Reshaping a nanobody against a UPF0122 protein

The starting design was a nanobody set against UPF0122 protein B5F80_07905, from Bacillota. All structures and binding outcomes here came from computation, and none was measured. Residues are numbered sequentially along each chain, without an antibody numbering scheme.

Target: MLEDVVRKGRLLDIYGPLLTERQRRCMEMYFEMDLSLTEIGEELNISRQGAYDMLRRASRSLEEYEERLHLLARNDAAREKLDQAAALLEQGTAEQIEQAAHILKEIEL

Starting nanobody: QVQLQESGGGLVQAGGSLRLSCAASGRDTSTANTGWFRQAPGKEREFVATILPVIEATYYTDSVKGRFTISRDNAKNTVYLQMNSLKPDDTAVYYCAADDRLSLRFTRPEAYDYWGQGTQVTVSS

Predicted complex (target, then binder):
């Protein structure tokens, strides 16, 4: 799996509302709908170069939002701890229940 | 309409380094996915590395991460693959490829319309 492409999609899900409507549509058409830049240009009534420039600016904005807010990183950290706790609870010994509770109290939201 | 010419291949001892070049002519390829594939004898052509200009990222297959670096010189319309810490398993014909549709399926050879003729890299133990 191409982690940087997956990452951009996840950033778009989280921060897409902060993009302009046209930037958001452009990013969705490229990353989610697998449209070419020419097809995107036709849909948005802009040139291929215009679609390219819009995608680059939007991509940079998504990374800047994450650099300041860290919501993707925080979600990943919380998910990891939730998964650890859930695995311990499936085993269910008294020690594992206590350990799971400790992990859950450490989750930062 | 785009011609790609690789150079820089050769024979090198394990642990050594080589720098491959891919010069493009016909059109500017700075807004295209441009990358490298390799094919060892008896094996399928496999993805090595690419530049994705839309998201300003580079991607590497796992076996070369940390050892290979892809870069671009826009003035020369040329992409480079710096190969360090070479291993005998890196022995292959290396092909440059370009996709001006900017497909997200860029690890697949079928995504690329333009290919070079290849350059041989041989790493002796």
């Amino acid at each position: 799996m191409l982690e940087d492409v997956v990452r951009k999609g996840r950033l778009l899900d989280i921060y897409g509302p902060l993009l302009t409507e046209r930037q958001r549509r452009c990013m969705e058409m490229y990353f989610e709908m697998d449209l070419s830049l020419t097809e995107i240009g036709e849909e948005l009534n802009i040139s291929r170069q215009g679609a390219y420039d819009m995608l680059r600016r939007a991509s940079r904005s998504l990374e800047e939002y994450e650099e300041r807010l860290h919501l993707l990183a925080r979600n990943d950290a919380a998910r990891e701890k939730l998964d650890q706790a859930a695995a311990l609870l499936e085993q269910g010994t008294a020690e594992q229940i206590e350990q799971a509770a400790h992990i859950l109290k450490e989750i930062e939201l | 309409q785009v011609q790609l010419q690789e150079s820089g291949g050769g024979l090198v001892q394990a642990g050594g380094s080589l720098r491959l070049s891919c010069a493009a002519s016909g059109r500017d390829t700075s807004t295209a996915n441009t990358g490298w594939f390799r094919q060892a004898p008896g094996k399928e052509r496999e993805f090595v590395a690419t530049i994705l200009p839309v998201i300003e990222a580079t991607y590497y297959t796992d076996s070369v991460k940390g050892r290979f670096t892809i870069s671009r010189d826009n003035a020369k319309n040329t992409v480079y693959l710096q190969m360090n810490s070479l291993k005998p398993d890196d022995t292959a014909v290396y092909y440059c490829a370009a996709d001006d549709r900017l497909s997200l399926r860029f690890t697949r050879p079928e995504a690329y319309d333009y290919w070079g003729q290849g350059t041989q890299v041989t790493v002796s133990s």

The nanobody sat mainly on its CDR2 and CDR3 loops. In CDR2, Val54 lay against the target's Tyr30, Tyr52 and Leu55, Ile55 met its Lys8 and Phe31, and Glu56 formed salt bridges with its Arg56 and Arg60. In CDR3, Leu104 covered the target's Val5, Tyr30 and Phe31, while the backbone of Asp100 hydrogen-bonded to its Arg48. From CDR1, Thr31 touched the target's Tyr52.

The first variant, with aspartate in place of Glu56, showed better predicted binding. The shorter acid kept the salt bridge to the target's Arg56 but lost Arg60. The binder's Asn33 and Pro53 gained hydrogen bonds to the target's Tyr30 and Arg56, perhaps more than compensating. This became the best design so far.

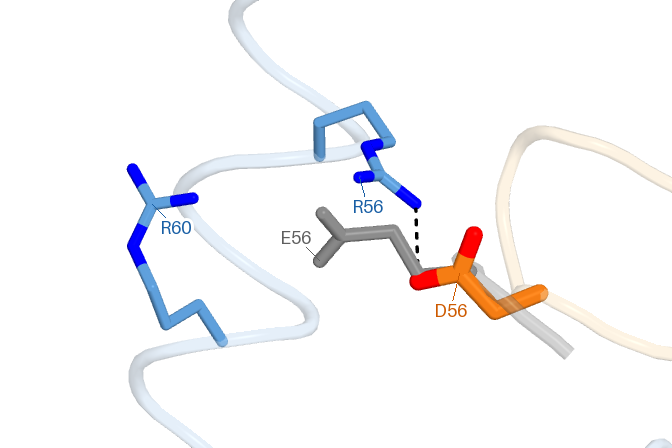
Aspartate (orange) in place of Glu56 (gray), with the target's Arg56 and Arg60 (blue). The close-ups each come from a single predicted structure, whose polar contacts are dashed; a bond that most other predictions lack is treated as absent in the text.

A variant with tryptophan in place of both Asp28 and Asp100, and glutamate in place of Arg101, was predicted to be far less able to bind. It could not be placed reliably on the target. Asp100 and Arg101 had paired with the target's Arg48 and Glu39, so added bulk and a reversed charge were plausible causes. It was dropped.

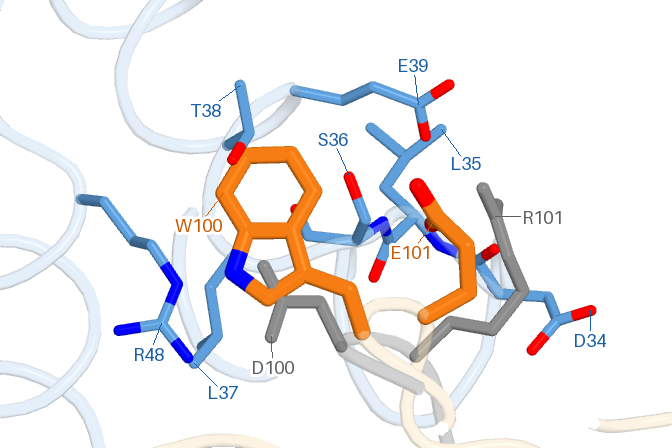
Glu101 and Trp100, overlaid on the earlier pose, near the target's Leu37, Glu39 and Arg48.

The model suggested that glutamate in place of both Thr31 and Ala32, with threonine in place of Tyr59, lowered affinity. Glu31 lacked threonine's hydrogen bond to the target's Arg48, Glu32 found no lasting partner, and the smaller Thr59 lost the target's Leu2. None was kept.

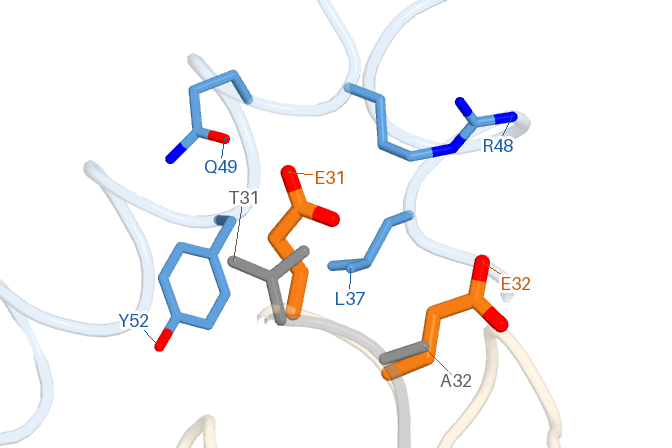
Glu31 and Glu32 with the target's Arg48, Gln49 and Tyr52.

With threonine in place of Asp100, binding was expected to be much poorer. Aspartate had held the target's Arg48 by a salt bridge and its Leu37 and Thr38 by hydrogen bonds. Threonine offered only a backbone bond to Arg48, and the binder shifted, suggesting that the acid had anchored this pose. Asp100 stayed.

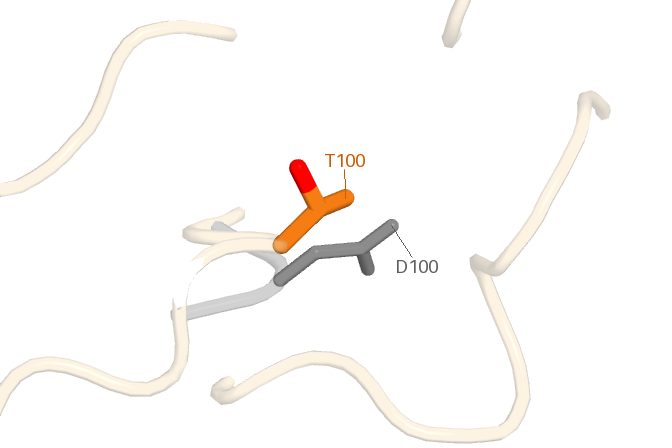
Threonine in place of Asp100, with the old binder overlaid on the new pose.

With isoleucine in place of Asp28 in CDR1, the complex was predicted to form far less readily. Aspartate had only grazed the target's Arg48 and Gln49, and isoleucine made no lasting contact. The binder moved and its Thr31 lost the bond to Arg48, though such faint original contacts hardly explained the drop. Asp28 stayed.

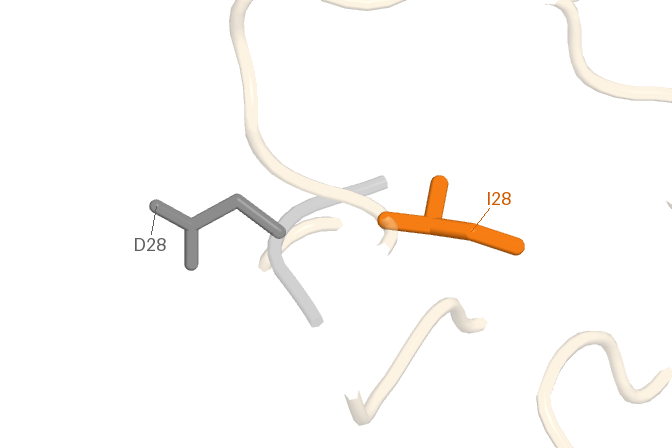
Isoleucine in place of Asp28, with the old binder overlaid on the new pose.

The variant with aspartate in place of Thr31, glutamate in place of Asp100 and phenylalanine in place of Leu104 showed poorer computed binding. Phe104 reached more of the target, including Tyr30 and Phe31. But Asp31 bonded to the target's Tyr52 instead of Arg48, and Glu100, despite its charge, lost the Arg48 salt bridge. All were discarded.

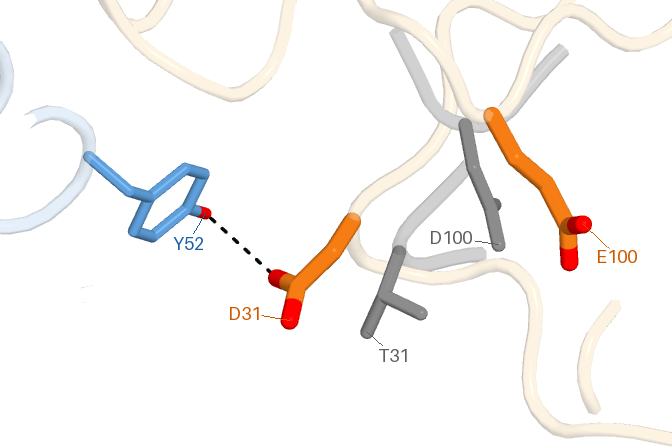
Glu100 and Asp31, with the old binder overlaid on the new pose and the target's Tyr52 drawn.

Serine in place of Ala57, with glycine in place of both Arg101 and Leu102, was predicted to leave the binder better able to bind. Ser57 hydrogen-bonded to the target's Asp4. CDR3 gave up a salt bridge and hydrophobic packing, but in a shifted pose the backbones of Gly101 and Gly102 bonded to the target's Leu37 and Tyr30. Glycine's flexibility may have let the loop settle closer. This became the best design so far.

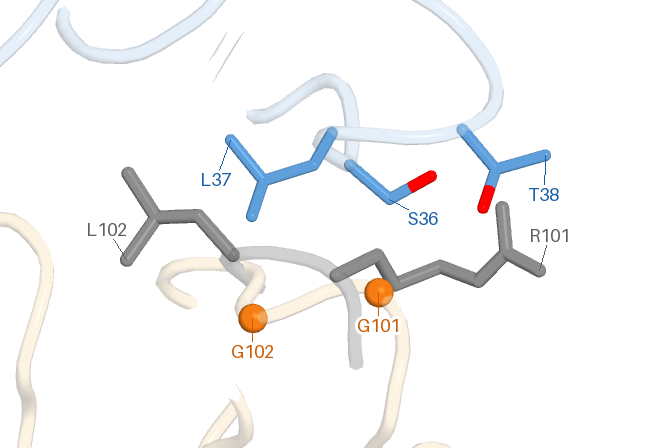
Gly101 and Gly102 by the target's Ser36, Leu37 and Thr38, with the old binder overlaid on the new pose.

On this new background, the model suggested that threonine in place of Asp100 left affinity about where it was. The salt bridge to the target's Arg48 went, while the backbone bond remained. With Gly101 now holding the target's Leu37, the acid was probably less needed. The mutation was not adopted.

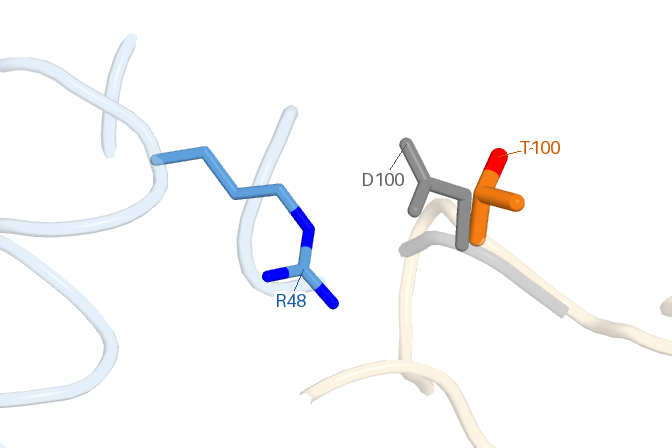
Threonine in place of Asp100, beside the target's Arg48.

With glutamate in place of Asp56, threonine in place of Asp100 and methionine in place of Leu104, binding was expected to be better. Glu56 again bridged the target's Arg56 and Arg60, and flexible Met104 covered its Val5, Tyr30 and Phe31 while reaching Asp34. Thr100 kept the backbone bond to the target's Arg48. Having been neutral alone, it was the least likely source of the gain. All three entered the best design so far.

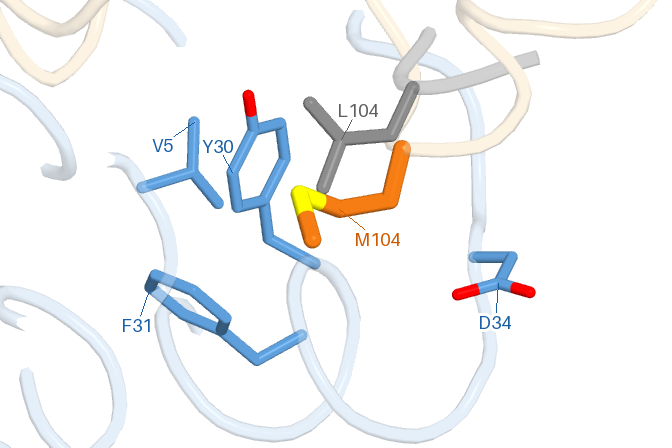
Methionine in place of Leu104, among the target's Val5, Tyr30, Phe31 and Asp34.

With glutamate in place of Leu52, alanine in place of Pro53 and isoleucine in place of Val54, the complex was predicted to form far less readily. Glu52 traded packing on the target's Val5 for a hydrogen bond to its Tyr30, Ala53 made scant contact, and Ile54 added its Phe31. A charge beside this hydrophobic patch, or the loss of proline's stiffness, may have unsettled CDR2. None was kept.

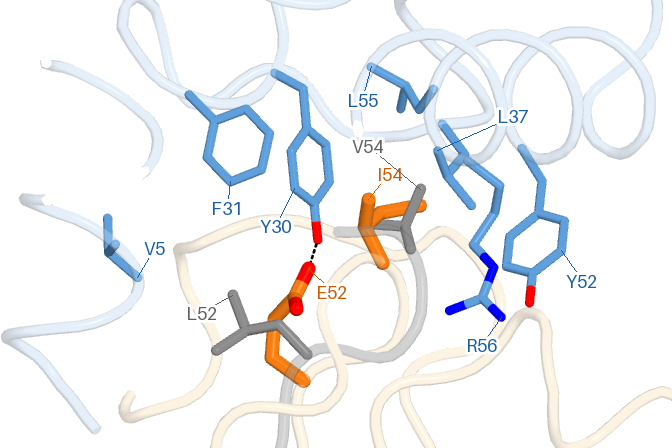
Ile54 and Glu52 near the target's Val5, Tyr30, Phe31 and Tyr52.

The variant with tyrosine in place of Ala32 showed much poorer predicted binding. The ring lay against the target's Arg48, where alanine had had no regular partner. However, the binder's Ile51, Leu52 and Ile55 lost the target's Leu2, Val5 and Tyr30, so the new contact seemed to come at CDR2's expense. It was set aside.

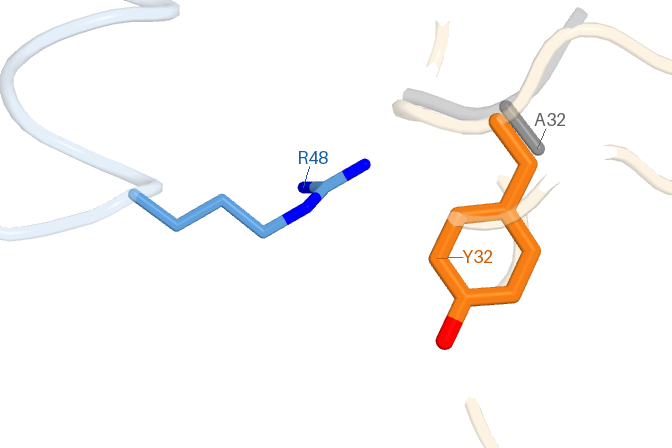
Tyrosine in place of Ala32, beside the target's Arg48.

Leucine in place of Ala32, isoleucine in place of Val54 and arginine in place of Met104 were predicted to leave the binder far less able to bind. No dependable pose emerged. Arginine would have brought a charge to the target's Val5, Tyr30 and Phe31, one possible cause among the three. The variant was dropped.

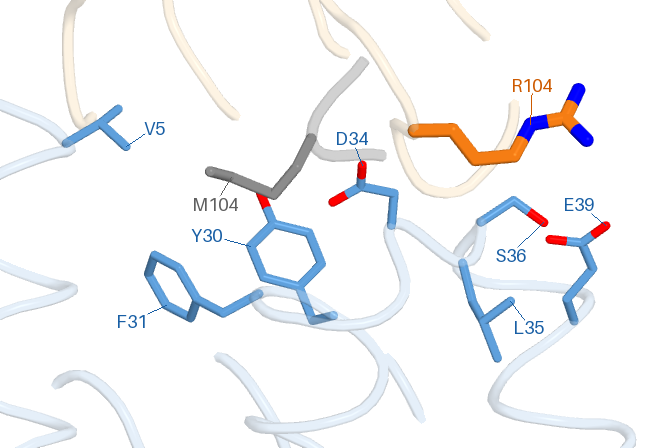
Arg104, overlaid on the earlier pose, near the target's Val5, Tyr30, Phe31 and Asp34.

The model suggested that leucine in place of Thr31, methionine in place of Tyr59 and tyrosine in place of Met104 left affinity much lower. Leu31 could not make threonine's hydrogen bond to the target's Arg48, and Met59 only brushed the region where tyrosine had covered the target's Val5 and Val6. Tyr104 bonded to Val5's backbone, apparently too little in return. All were discarded.

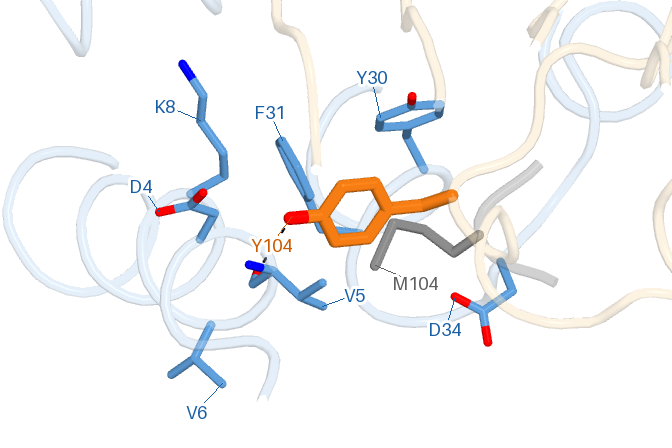
Tyrosine in place of Met104, near the target's Val5, Tyr30 and Phe31.

With glycine in place of Thr31, lysine in place of Ser57 and proline in place of Thr58, binding was expected to be much poorer. Lys57 paired with the target's Asp4, but Gly31 lost the bond to its Arg48 and the pose shifted. Thr58 had bonded backbone to backbone with the target's Glu3 and Val5, and proline, lacking an amide hydrogen, probably broke that pairing. None was kept.

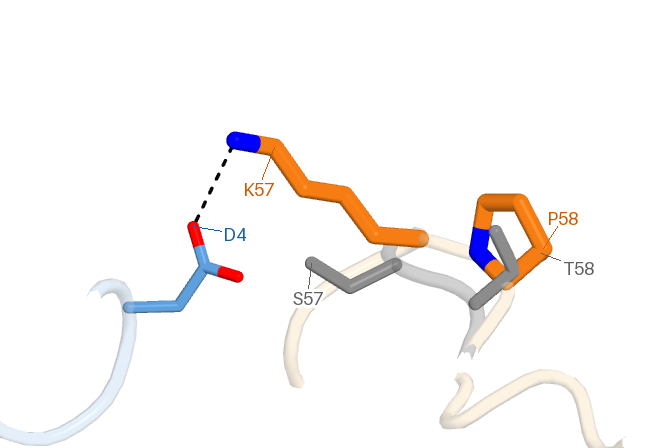
Lys57 and Pro58 near the target's Asp4, with the old binder overlaid on the new pose.

With lysine in place of Glu110 in CDR3, the complex was predicted to form less readily. Neither residue made lasting contact with the target. Several CDR2 contacts rearranged, but the cause was unclear, and Glu110 stayed.

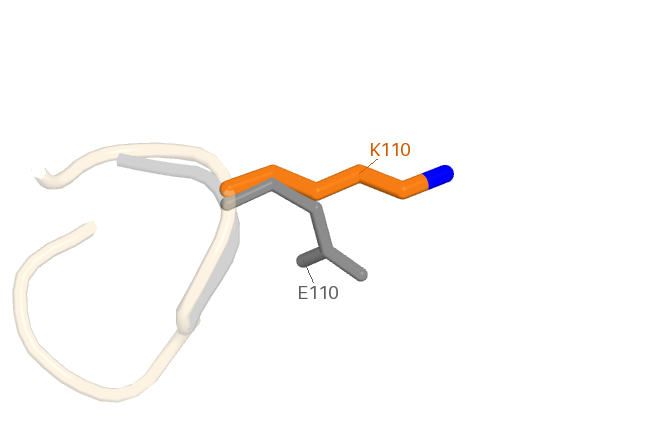
Lysine in place of Glu110, with no target residue close enough to draw.

The variant with tyrosine in place of Thr31 showed poorer computed binding. The ring spread over the target's Leu37, Arg48, Gln49 and Tyr52, but lost the hydrogen bond to Arg48. That bond seemed worth more than broader packing, and Thr31 stayed.

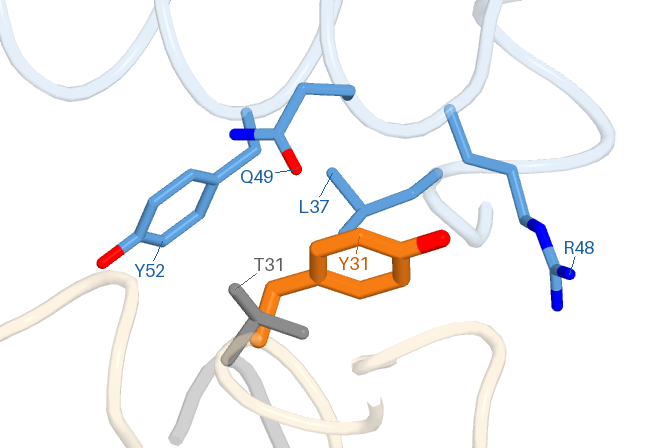
Tyrosine in place of Thr31, among the target's Leu37, Arg48, Gln49 and Tyr52.

Tyrosine in place of Ala32, isoleucine in place of Leu52 and arginine in place of Tyr59 were predicted to leave the binder better able to bind. Tyr32 again met the target's Arg48, but now Ile52 held its Val5 and Arg59 added a salt bridge to its Asp4. These CDR2 mutations may have steadied the loop enough to accommodate the tyrosine. This became the best design so far.

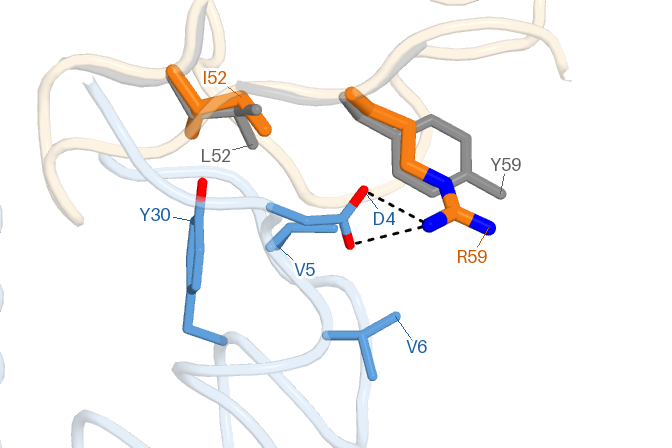
Arg59 and Ile52 near the target's Asp4, Val5 and Tyr30.

The model suggested that tyrosine in place of Ser30, asparagine in place of Ile51 and valine in place of Ser103 lowered affinity. Tyr30 of the binder bonded to the target's Gln49, and Val103 stayed peripheral like serine. Polar Asn51 largely lost isoleucine's packing on the target's Leu2, a possible cause. The variant was dropped.

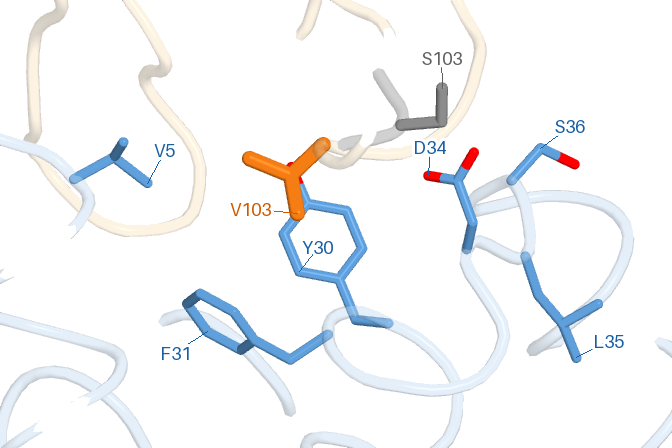
Valine in place of Ser103, near the target's Tyr30 and Asp34.

The best design overall therefore carried Tyr32, Ile52, Ser57, Arg59, Thr100, Gly101, Gly102 and Met104, with Glu56 restored. It had a confidently modelled interface and far better predicted binding than the start.

Final nanobody: QVQLQESGGGLVQAGGSLRLSCAASGRDTSTYNTGWFRQAPGKEREFVATIIPVIESTRYTDSVKGRFTISRDNAKNTVYLQMNSLKPDDTAVYYCAADTGGSMRFTRPEAYDYWGQGTQVTVSS

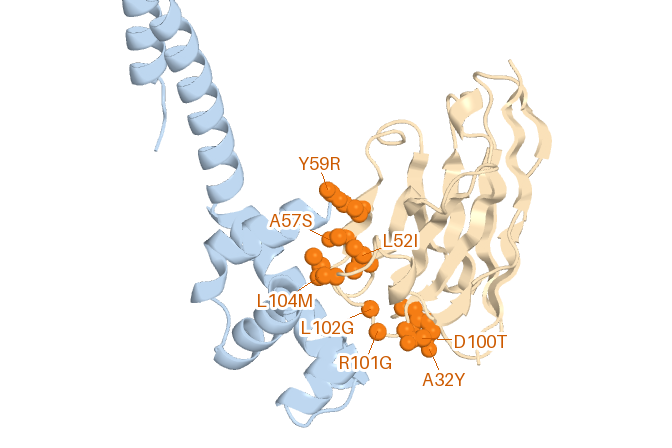
The final complex, with the target pale blue, the binder pale orange and side chains that differ from the start as orange spheres.

The predictions favored hydrophobic side chains at binder positions 51, 52, 54, 55 and 104, covering the target's Leu2, Val5, Tyr30, Phe31, Tyr52 and Leu55. Around these, they favored an acid at 56 facing the target's Arg56, arginine at 59 facing its Asp4, and threonine at 31 bonded to its Arg48. Backbone bonds also carried the interface, from Thr58 to the target's Glu3 and Val5, and from Thr100, Gly101 and Gly102 to its Arg48, Leu37 and Tyr30.

The predictions disfavored every variant that replaced Thr31 or Asp28, as well as lysine at 110. Charges at 52 or 104, asparagine at 51 and proline at 58 also looked worth avoiding, though each was tried only alongside other mutations. Threonine at 100 and tyrosine at 32 were favored only in the right company, since each had been predicted to do serious harm alone on an earlier design.